Target, a NIPSNAP domain-containing protein from the Terrabacteria group: MKVFHGTTWNVKPDRMGDFIKYCAKAAELHKSLGAEDVRLMSTIAGGPQTQFMYVMVVESEEAFGSLMKTLNNSAEWSALNKEFFADPCGEVVNASLRQDIFS

Starting nanobody (both chains are numbered sequentially): QVQLVETGGGSVQAGDSLTLSCAASERSISSLDLGWYRQVPGKEREPVAALNGLTGLTNYADSVEGRFTISRDNAKNTMYLRMSSLKPEDTAVYYCAAGEASVLFRSFNYWGQGTQVTVSS

Here is the predicted structure of the unmutated complex.
């Protein structure tokens, strides 16, 4: 079954462009390391306009575990996390790991 | 759910060391993202240190890098913040945090009540 890892973020209003740039770099790296798809979604309704959702799609729980191990050894991922952490532009609201029952 | 309780705060002099502890219950911390935040009255809560629960990757605020260390002891279900070379600017309420491990940046859903650290010159 396909697996969906989702994180929902509240982003500082004057830093939304920075957040999008960080997520674009993360998405490129995640896809290059085995993610099937990555989506960054903004809020149209049902929450603040500064709220975003980042979703990474992988083909199985096993593929998710393999990607986590690869990220642990990635200097590029480590550098991106350090940069974000030094001056964060948003806060996570929730995270989930879900599977697609129909896949 | 996980419940978090900080201990180890107090008053110290500039240049001293202090270790904060954060005991977790209801759930093992071995698969959680872990972090420490701090807050000065009238300012936003700011990140200090983070540890990814699946990978062990750590990150630090520039203001504390080289002086502070986040760690965990899975057997004791406890995370730590070792603070050395303390400065008056480190005076704040320190919060431990935990959340589900994340593929993106950190996610924190559970928070402690906070412990005061005061550093006198």
């Amino acid at each position: 079954m396909k697996v969906f890892h989702g994180t929902t973020w509240n982003v500082k209003p004057d830093r939304m462009g920075d957040f999008i740039k960080y997520c674009a770099k993360a998405a490129e790296l995640h896809k290059s390391l085995g993610a099937e798809d990555v989506r960054l979604m903004s809020t149209i309704a049902g929450g603040p306009q500064t709220q975003f959702m980042y979703v990474m799609v992988v083909e199985s729980e096993e593929a998710f575990g393999s990607l986590m191990k690869t990220l642990n050894n990635s200097a590029e991922w480590s550098a991106l996390n350090k940069e974000f952490f030094a001056d964060p532009c948003g806060e996570v609201v929730n995270a989930s790991l879900r599977q697609d029952i129909f896949s | 759910q996980v419940q978090l309780v900080e201990t180890g705060g107090g008053s110290v002099q500039a240049g001293d060391s202090l270790t904060l502890s954060c005991a977790a219950s209801e759930r093992s911390i071995s698969s959680l993202d872990l972090g420490w935040y701090r807050q000065v009255p009238g300012k936003e809560r700011e990140p200090v240190a983070a540890l990814n629960g699946l990978t062990g990757l750590t990150n630090y605020a520039d203001s504390v890098e080289g002086r502070f260390t986040i760690s965990r002891d899975n057997a004791k279900n406890t995370m730590y913040l070792r603070m050395s070379s303390l400065k008056p600017e480190d005076t704040a309420v320190y919060y431990c945090a935990a959340g589900e491990a994340s593929v993106l940046f950190r996610s924190f859903n559970y928070w402690g009540q906070g412990t005061q650290v005061t550093v006198s010159s």

All structures and binding effects here are predictions from computer-modelled interfaces, not measurements.

Problem: Is the p.Ser107Ile variant predicted to bind the target more strongly?

Solution: No, it is predicted to bind more weakly. In the starting design, CDR3 residue Ser107 rests against the target's strand residue Val92. With isoleucine, no reliable binding pose emerges, so a larger, branched side chain may fit poorly here. The starting design remains the parent, the best so far.

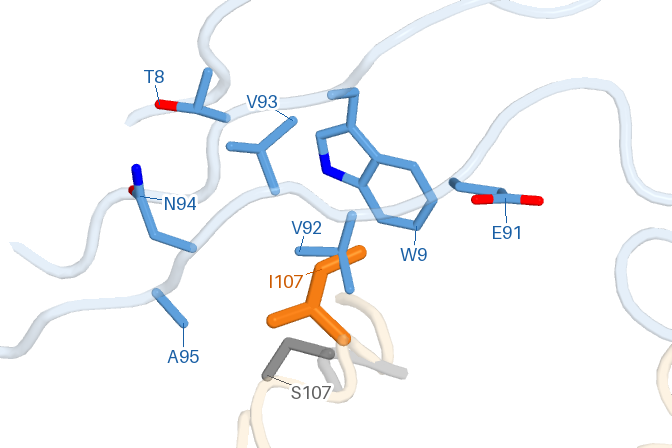
p.Ser107Ile laid onto the parent's pose near target Trp9, Glu91 and Val92, with the old side chain gray, the new one orange and target residues blue. In every panel, a dashed line is a polar contact in that particular model; the text counts only contacts that most of the models share.

Problem: Is p.Gly53Ser with p.Thr55Ser harmful or helpful to the complex?

Solution: Very helpful, by prediction. In CDR2, Ser55 keeps threonine's backbone hydrogen bond to target Asn72, but now packs against target Met68 instead of Asn72. Position 53 has no consistent contact before or after. Shedding a methyl group may let the loop settle closer, though neither substitution can be credited alone. Both enter the new parent.

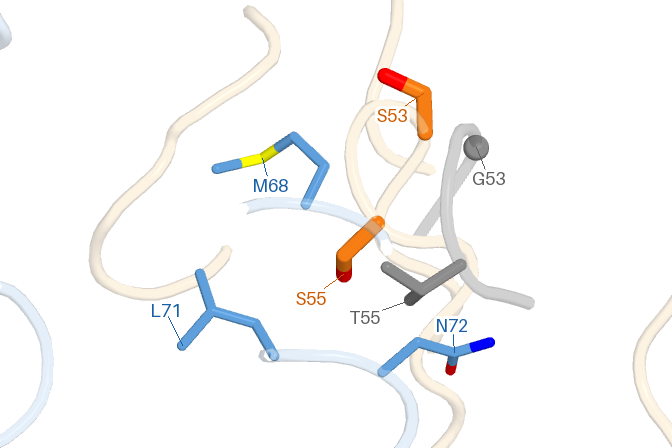
p.Gly53Ser and p.Thr55Ser near target Met68, Leu71 and Asn72.

Problem: Should p.Ser55Phe with p.Leu104Lys be avoided?

Solution: Yes, predicted binding drops sharply. The parent's Ser55 sits against target Met68 and Asn72, while its CDR3 Leu104 nestles among target Trp9, Cys23 and Tyr54. The variant cannot be placed with confidence. A bulky ring may crowd the first site, or a charge may be unwelcome in the oily second one.

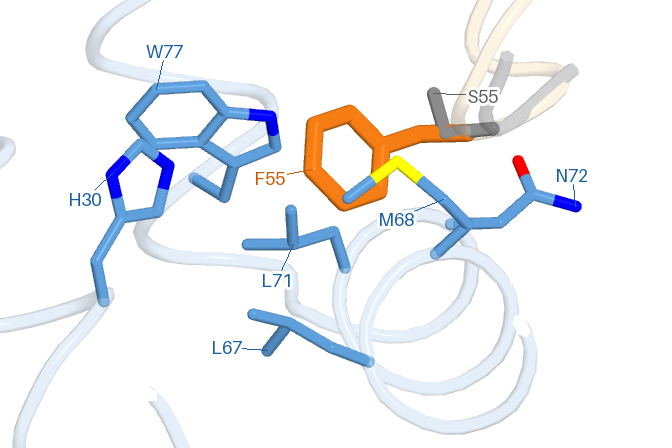
p.Ser55Phe laid onto the parent's pose near target Met68, Leu71 and Asn72.

Problem: Tell me if p.Val103Ile with p.Phe105Leu compromises binding.

Solution: Yes, severely, according to the prediction. In the parent's CDR3, Val103 lies against target His5, His30, Met56, Phe64 and Met68, and Phe105 against target Trp9, Tyr22, Leu80, Asn81 and Phe84. No trustworthy pose remains. Both substitutions keep hydrophobic character, so shape probably matters, but this round cannot separate their effects.

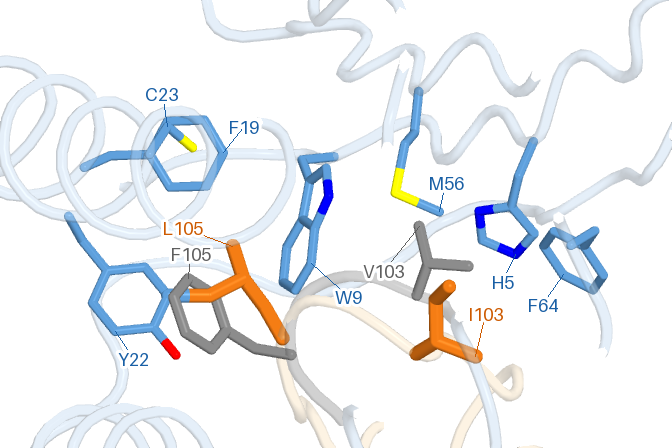
p.Val103Ile and p.Phe105Leu with target His5, Trp9, Tyr22, Met56 and Phe64.

Problem: Is the p.Gly56Pro variant expected to bind more strongly?

Solution: No, it is expected to bind far more weakly. In CDR2, Gly56 only grazes target Asn72, whereas proline packs against it. However, the binder's Ser55 and Leu57 lose their backbone hydrogen bonds to Asn72, and its Asn59 loses one to the backbone of target Ser78. Proline's rigid ring probably bends the loop out of register.

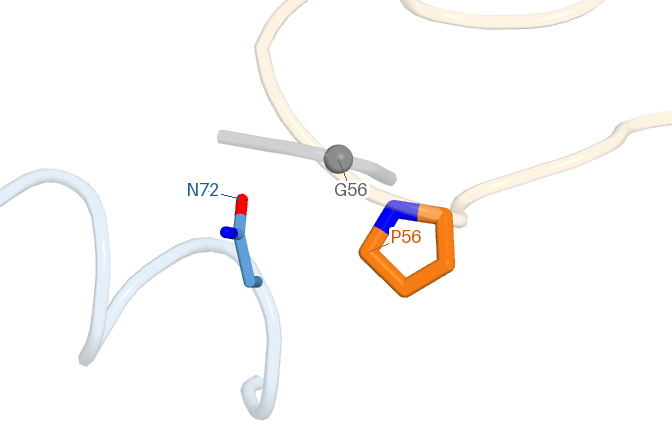
p.Gly56Pro beside target Asn72.

Problem: Is p.Val103Tyr harmful or helpful to the complex?

Solution: Harmful, in the prediction. Tyr103 still reaches target His5, Phe64 and Met68, but gives up valine's packing on His30 and Met56, and its backbone hydrogen bond switches from His30 to His5. The binder's Leu54 and Leu57 lose contacts too. The ring may be too large to seat without displacing CDR2.

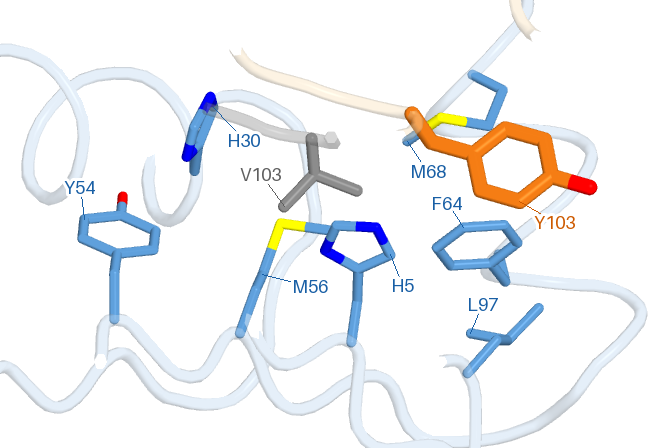
p.Val103Tyr among target His5, His30, Met56, Phe64 and Met68.

Problem: Should p.Val103Ile with p.Arg106Thr be avoided?

Solution: No, the pair boosts predicted binding and joins the parent. Ile103 trades valine's packing on target His30 for Tyr54, keeping the backbone hydrogen bond to His30. CDR3 position 106 only brushes target Asn81 and Phe84 with either residue. Isoleucine may fill the hydrophobic pocket better, although its share of the gain is not isolated. Its acceptance here suggests that Leu105 caused the trouble in round four.

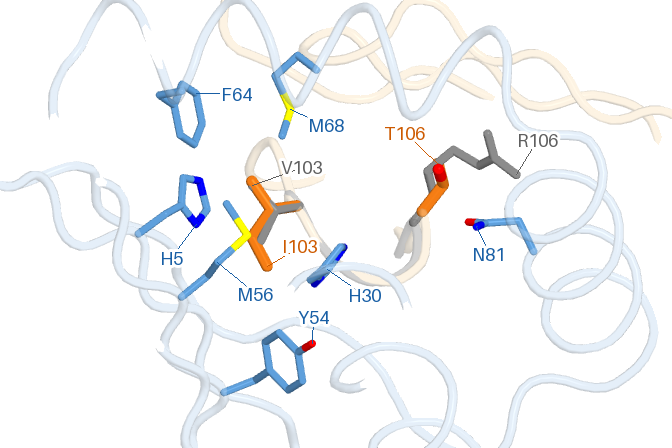
p.Val103Ile and p.Arg106Thr with target His30, Tyr54, Met56, Phe64 and Asn81.

Problem: Tell me if p.Phe105Asn compromises binding.

Solution: Yes, predicted binding is badly compromised. Asn105 forms a hydrogen bond to the backbone of target Asn81 and still meets Phe84, but loses the ring's packing against target Tyr22, Leu80 and Asn81. A polar bond apparently cannot repay the loss of so much buried hydrophobic surface.

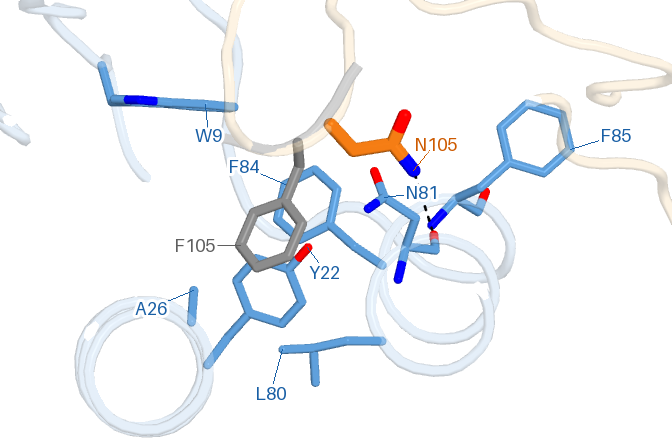
p.Phe105Asn among target Tyr22, Leu80, Asn81 and Phe84.

Problem: Is the p.Thr106Ser variant predicted to bind more strongly?

Solution: Yes, it is predicted to bind more strongly, and it becomes the parent. Threonine skims target Asn81 and Phe84, and serine only Phe84, so direct contact explains little. Nearby, the binder's Leu104 gains target Phe19, and its Ser107 shifts from target Val92 to Glu91. A small, unbranched residue may let CDR3 seat its neighbours better.

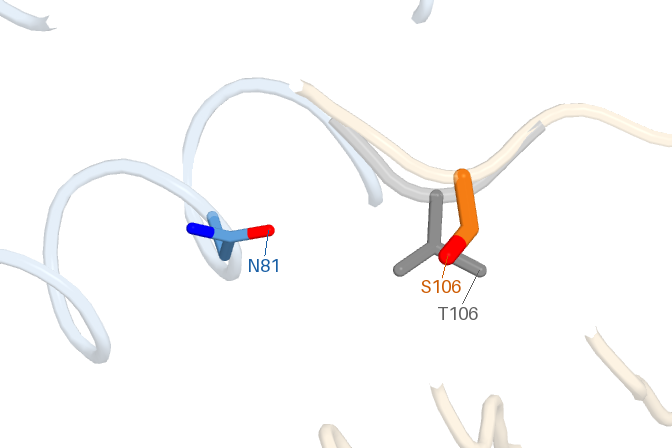
p.Thr106Ser near target Asn81.

Problem: Is p.Ala101Tyr harmful or helpful to the complex?

Solution: Very harmful, as modelled. At this CDR3 position, tyrosine, like alanine, makes only glancing contact with target His5 and Ala95. The binder's Ile103 gains target Leu71 but loses Tyr54, while its Leu54 leaves target His5 and its Ser55 leaves Met68. The added bulk seems to disturb both loops without earning a foothold of its own.

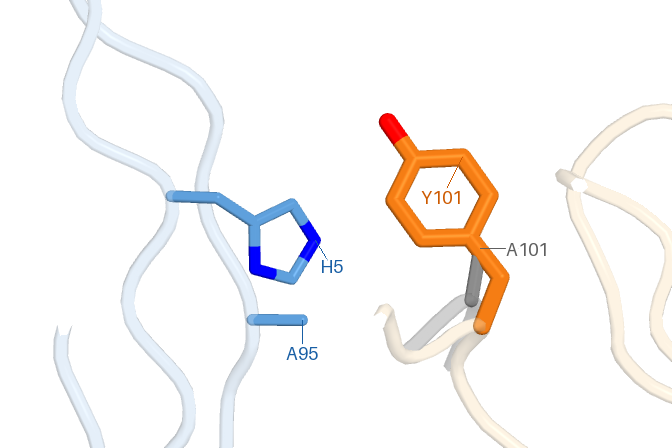
p.Ala101Tyr near target His5 and Ala95.

Problem: Should p.Leu54Arg with p.Gly56Asp be avoided?

Solution: Yes, computed binding falls steeply. In CDR2, Arg54 keeps leucine's contact with target Met68 but loses His5, and Asp56, like glycine, hardly reaches target Asn72. The binder's Ser55 also slips off Met68. Neither new charge finds a salt bridge, and losing glycine may strain the loop, so either substitution could be responsible.

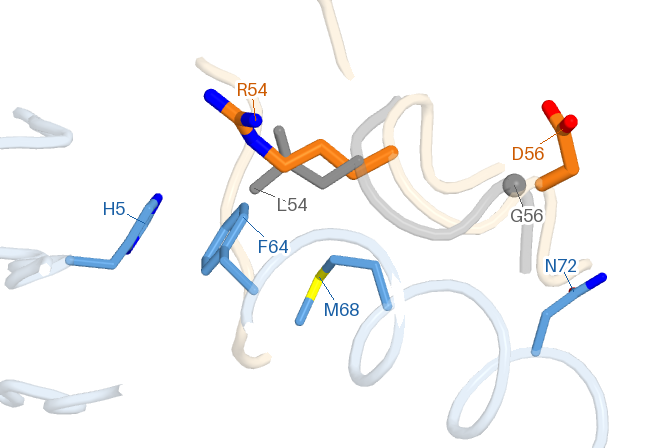
p.Leu54Arg and p.Gly56Asp near target His5, Met68 and Asn72.

Problem: Tell me if p.Phe105Val with p.Phe108Met compromises binding.

Solution: Yes, the predicted loss is large. Val105 makes backbone hydrogen bonds to target Tyr22 and Asn81 and packs on Tyr22, Phe84 and Phe85, but no longer reaches Trp9 or Leu80. Further along CDR3, Met108 loses phenylalanine's faint contact with target Phe85 and Glu91. An underfilled pocket at 105 would fit the earlier rounds, though Met108 may contribute.

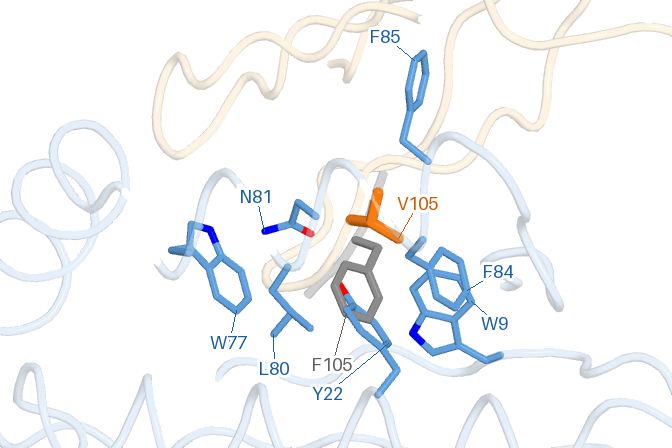
p.Phe105Val among target Trp9, Tyr22, Leu80, Asn81 and Phe84.

Problem: Is the p.Ser106Pro variant expected to bind more strongly?

Solution: No, much weaker binding is expected. Proline stays as peripheral as serine, just skirting target Asn81 and Phe84. Yet the binder's Leu104 loses target Phe19, and its framework Tyr60 loses a backbone hydrogen bond to target Lys82. Position 106 seems to act through loop shape, which proline restricts.

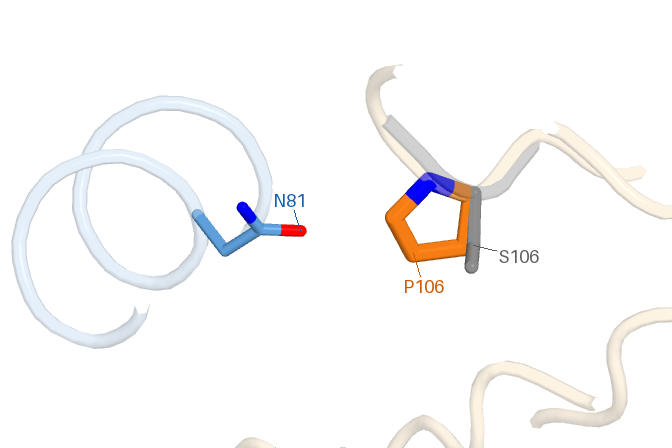
p.Ser106Pro near target Asn81.

Problem: Is p.Leu104Ile with p.Phe105Pro harmful or helpful to the complex?

Solution: Severely harmful, by prediction. The parent's Leu104 contacts target Trp9, Phe19 and Tyr54, and its Phe105 sits in the adjoining aromatic pocket. The variant yields no dependable pose. Proline removes the aromatic ring and constrains the backbone, which could be enough, so isoleucine's own effect remains unknown.

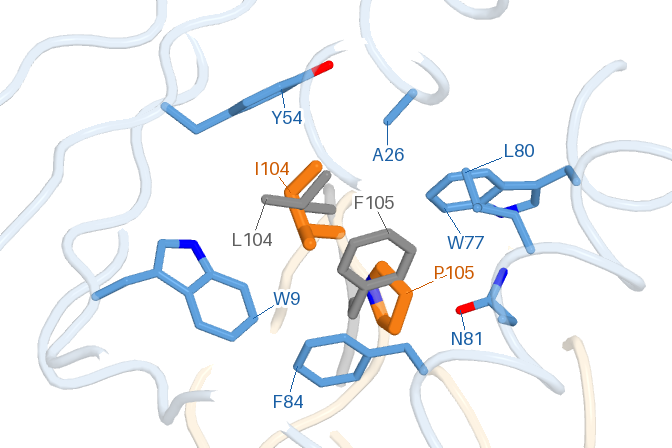
p.Leu104Ile and p.Phe105Pro among target Trp9, Tyr54, Leu80 and Phe84.

Problem: Should p.Ala50Tyr with p.Ser102Phe be avoided?

Solution: Yes, modelled binding drops a long way. In the parent, CDR2 Ala50 packs against target Phe85, and CDR3 Ser102 lies lightly over the target's strand residues His5, Thr7, Trp9 and Val92. With rings at both positions, no convincing complex forms in the model. One site or both may lack the room.

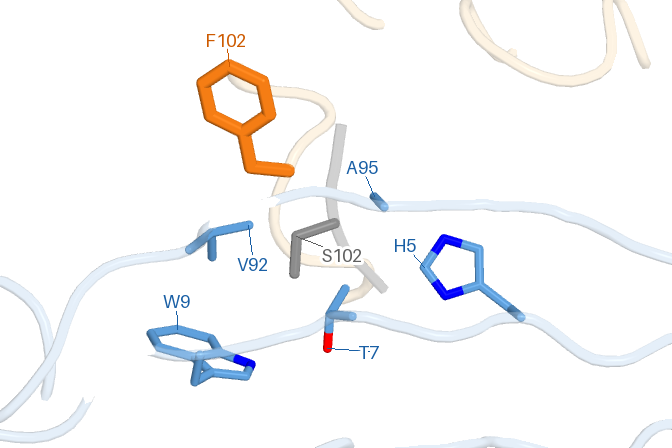
p.Ser102Phe near target His5, Thr7, Trp9 and Val92.

Problem: Tell me if p.Ala50Pro compromises binding.

Solution: Yes, heavily, in the prediction. Pro50 keeps alanine's contact with target Phe85, but the binder's framework Pro47 loses it. The binder's Asn59 also loses its packing on target Asn81 and its hydrogen bond to the Lys82 backbone. Proline probably distorts the strand that holds these residues against the target helix.

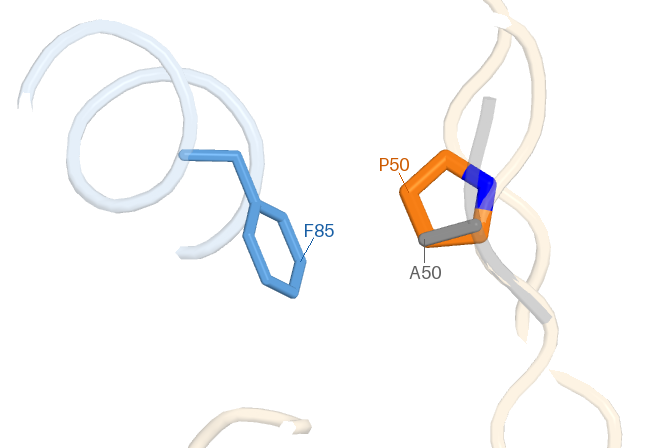
p.Ala50Pro beside target Phe85.

The best design overall comes from round nine. It differs from the start by p.Gly53Ser, p.Thr55Ser, p.Val103Ile and p.Arg106Ser, has a confidently modelled interface, and is predicted to bind far more strongly.

Final nanobody: QVQLVETGGGSVQAGDSLTLSCAASERSISSLDLGWYRQVPGKEREPVAALNSLSGLTNYADSVEGRFTISRDNAKNTMYLRMSSLKPEDTAVYYCAAGEASILFSSFNYWGQGTQVTVSS

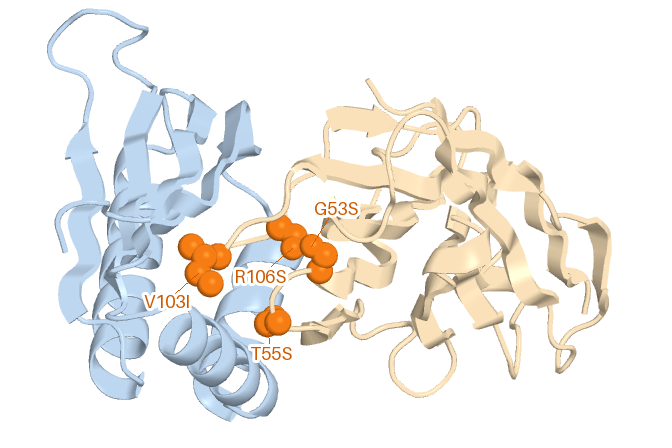
The whole final complex, with the target pale blue, the binder pale orange and side chains that differ from the start as orange spheres.

For this target, the predictions favor a hydrophobic CDR3 tip of closely matched shape. Binder position 103 suits a medium aliphatic residue, isoleucine in the best design, against target Tyr54, Met56, Phe64 and Met68. Leucine at 104 fits target Trp9, Phe19 and Tyr54. Phenylalanine at 105 fills the pocket of target Trp9, Tyr22, Leu80 and Phe84, and every variant replacing it fares far worse. Small residues are favored around this tip, with alanine at 101 and serine at 102, 106 and 107.

In CDR2, the predictions favor Leu54 and Ser55 against target Met68, a backbone hydrogen bond from Ser55 to target Asn72, and a flexible Gly56. The binder's Tyr37, Pro47, Ala50 and Asn59 surround target Phe85, and its acidic Asp62 and Glu65 pair with target Lys82, although most of these go unvaried. The substitutions to avoid are proline at 50, 56 or 106, tyrosine at 101 or 103, and isoleucine at 107. On the weaker evidence of paired substitutions, so are charges at 54, 56 or 104 and aromatic rings at 50, 55 or 102.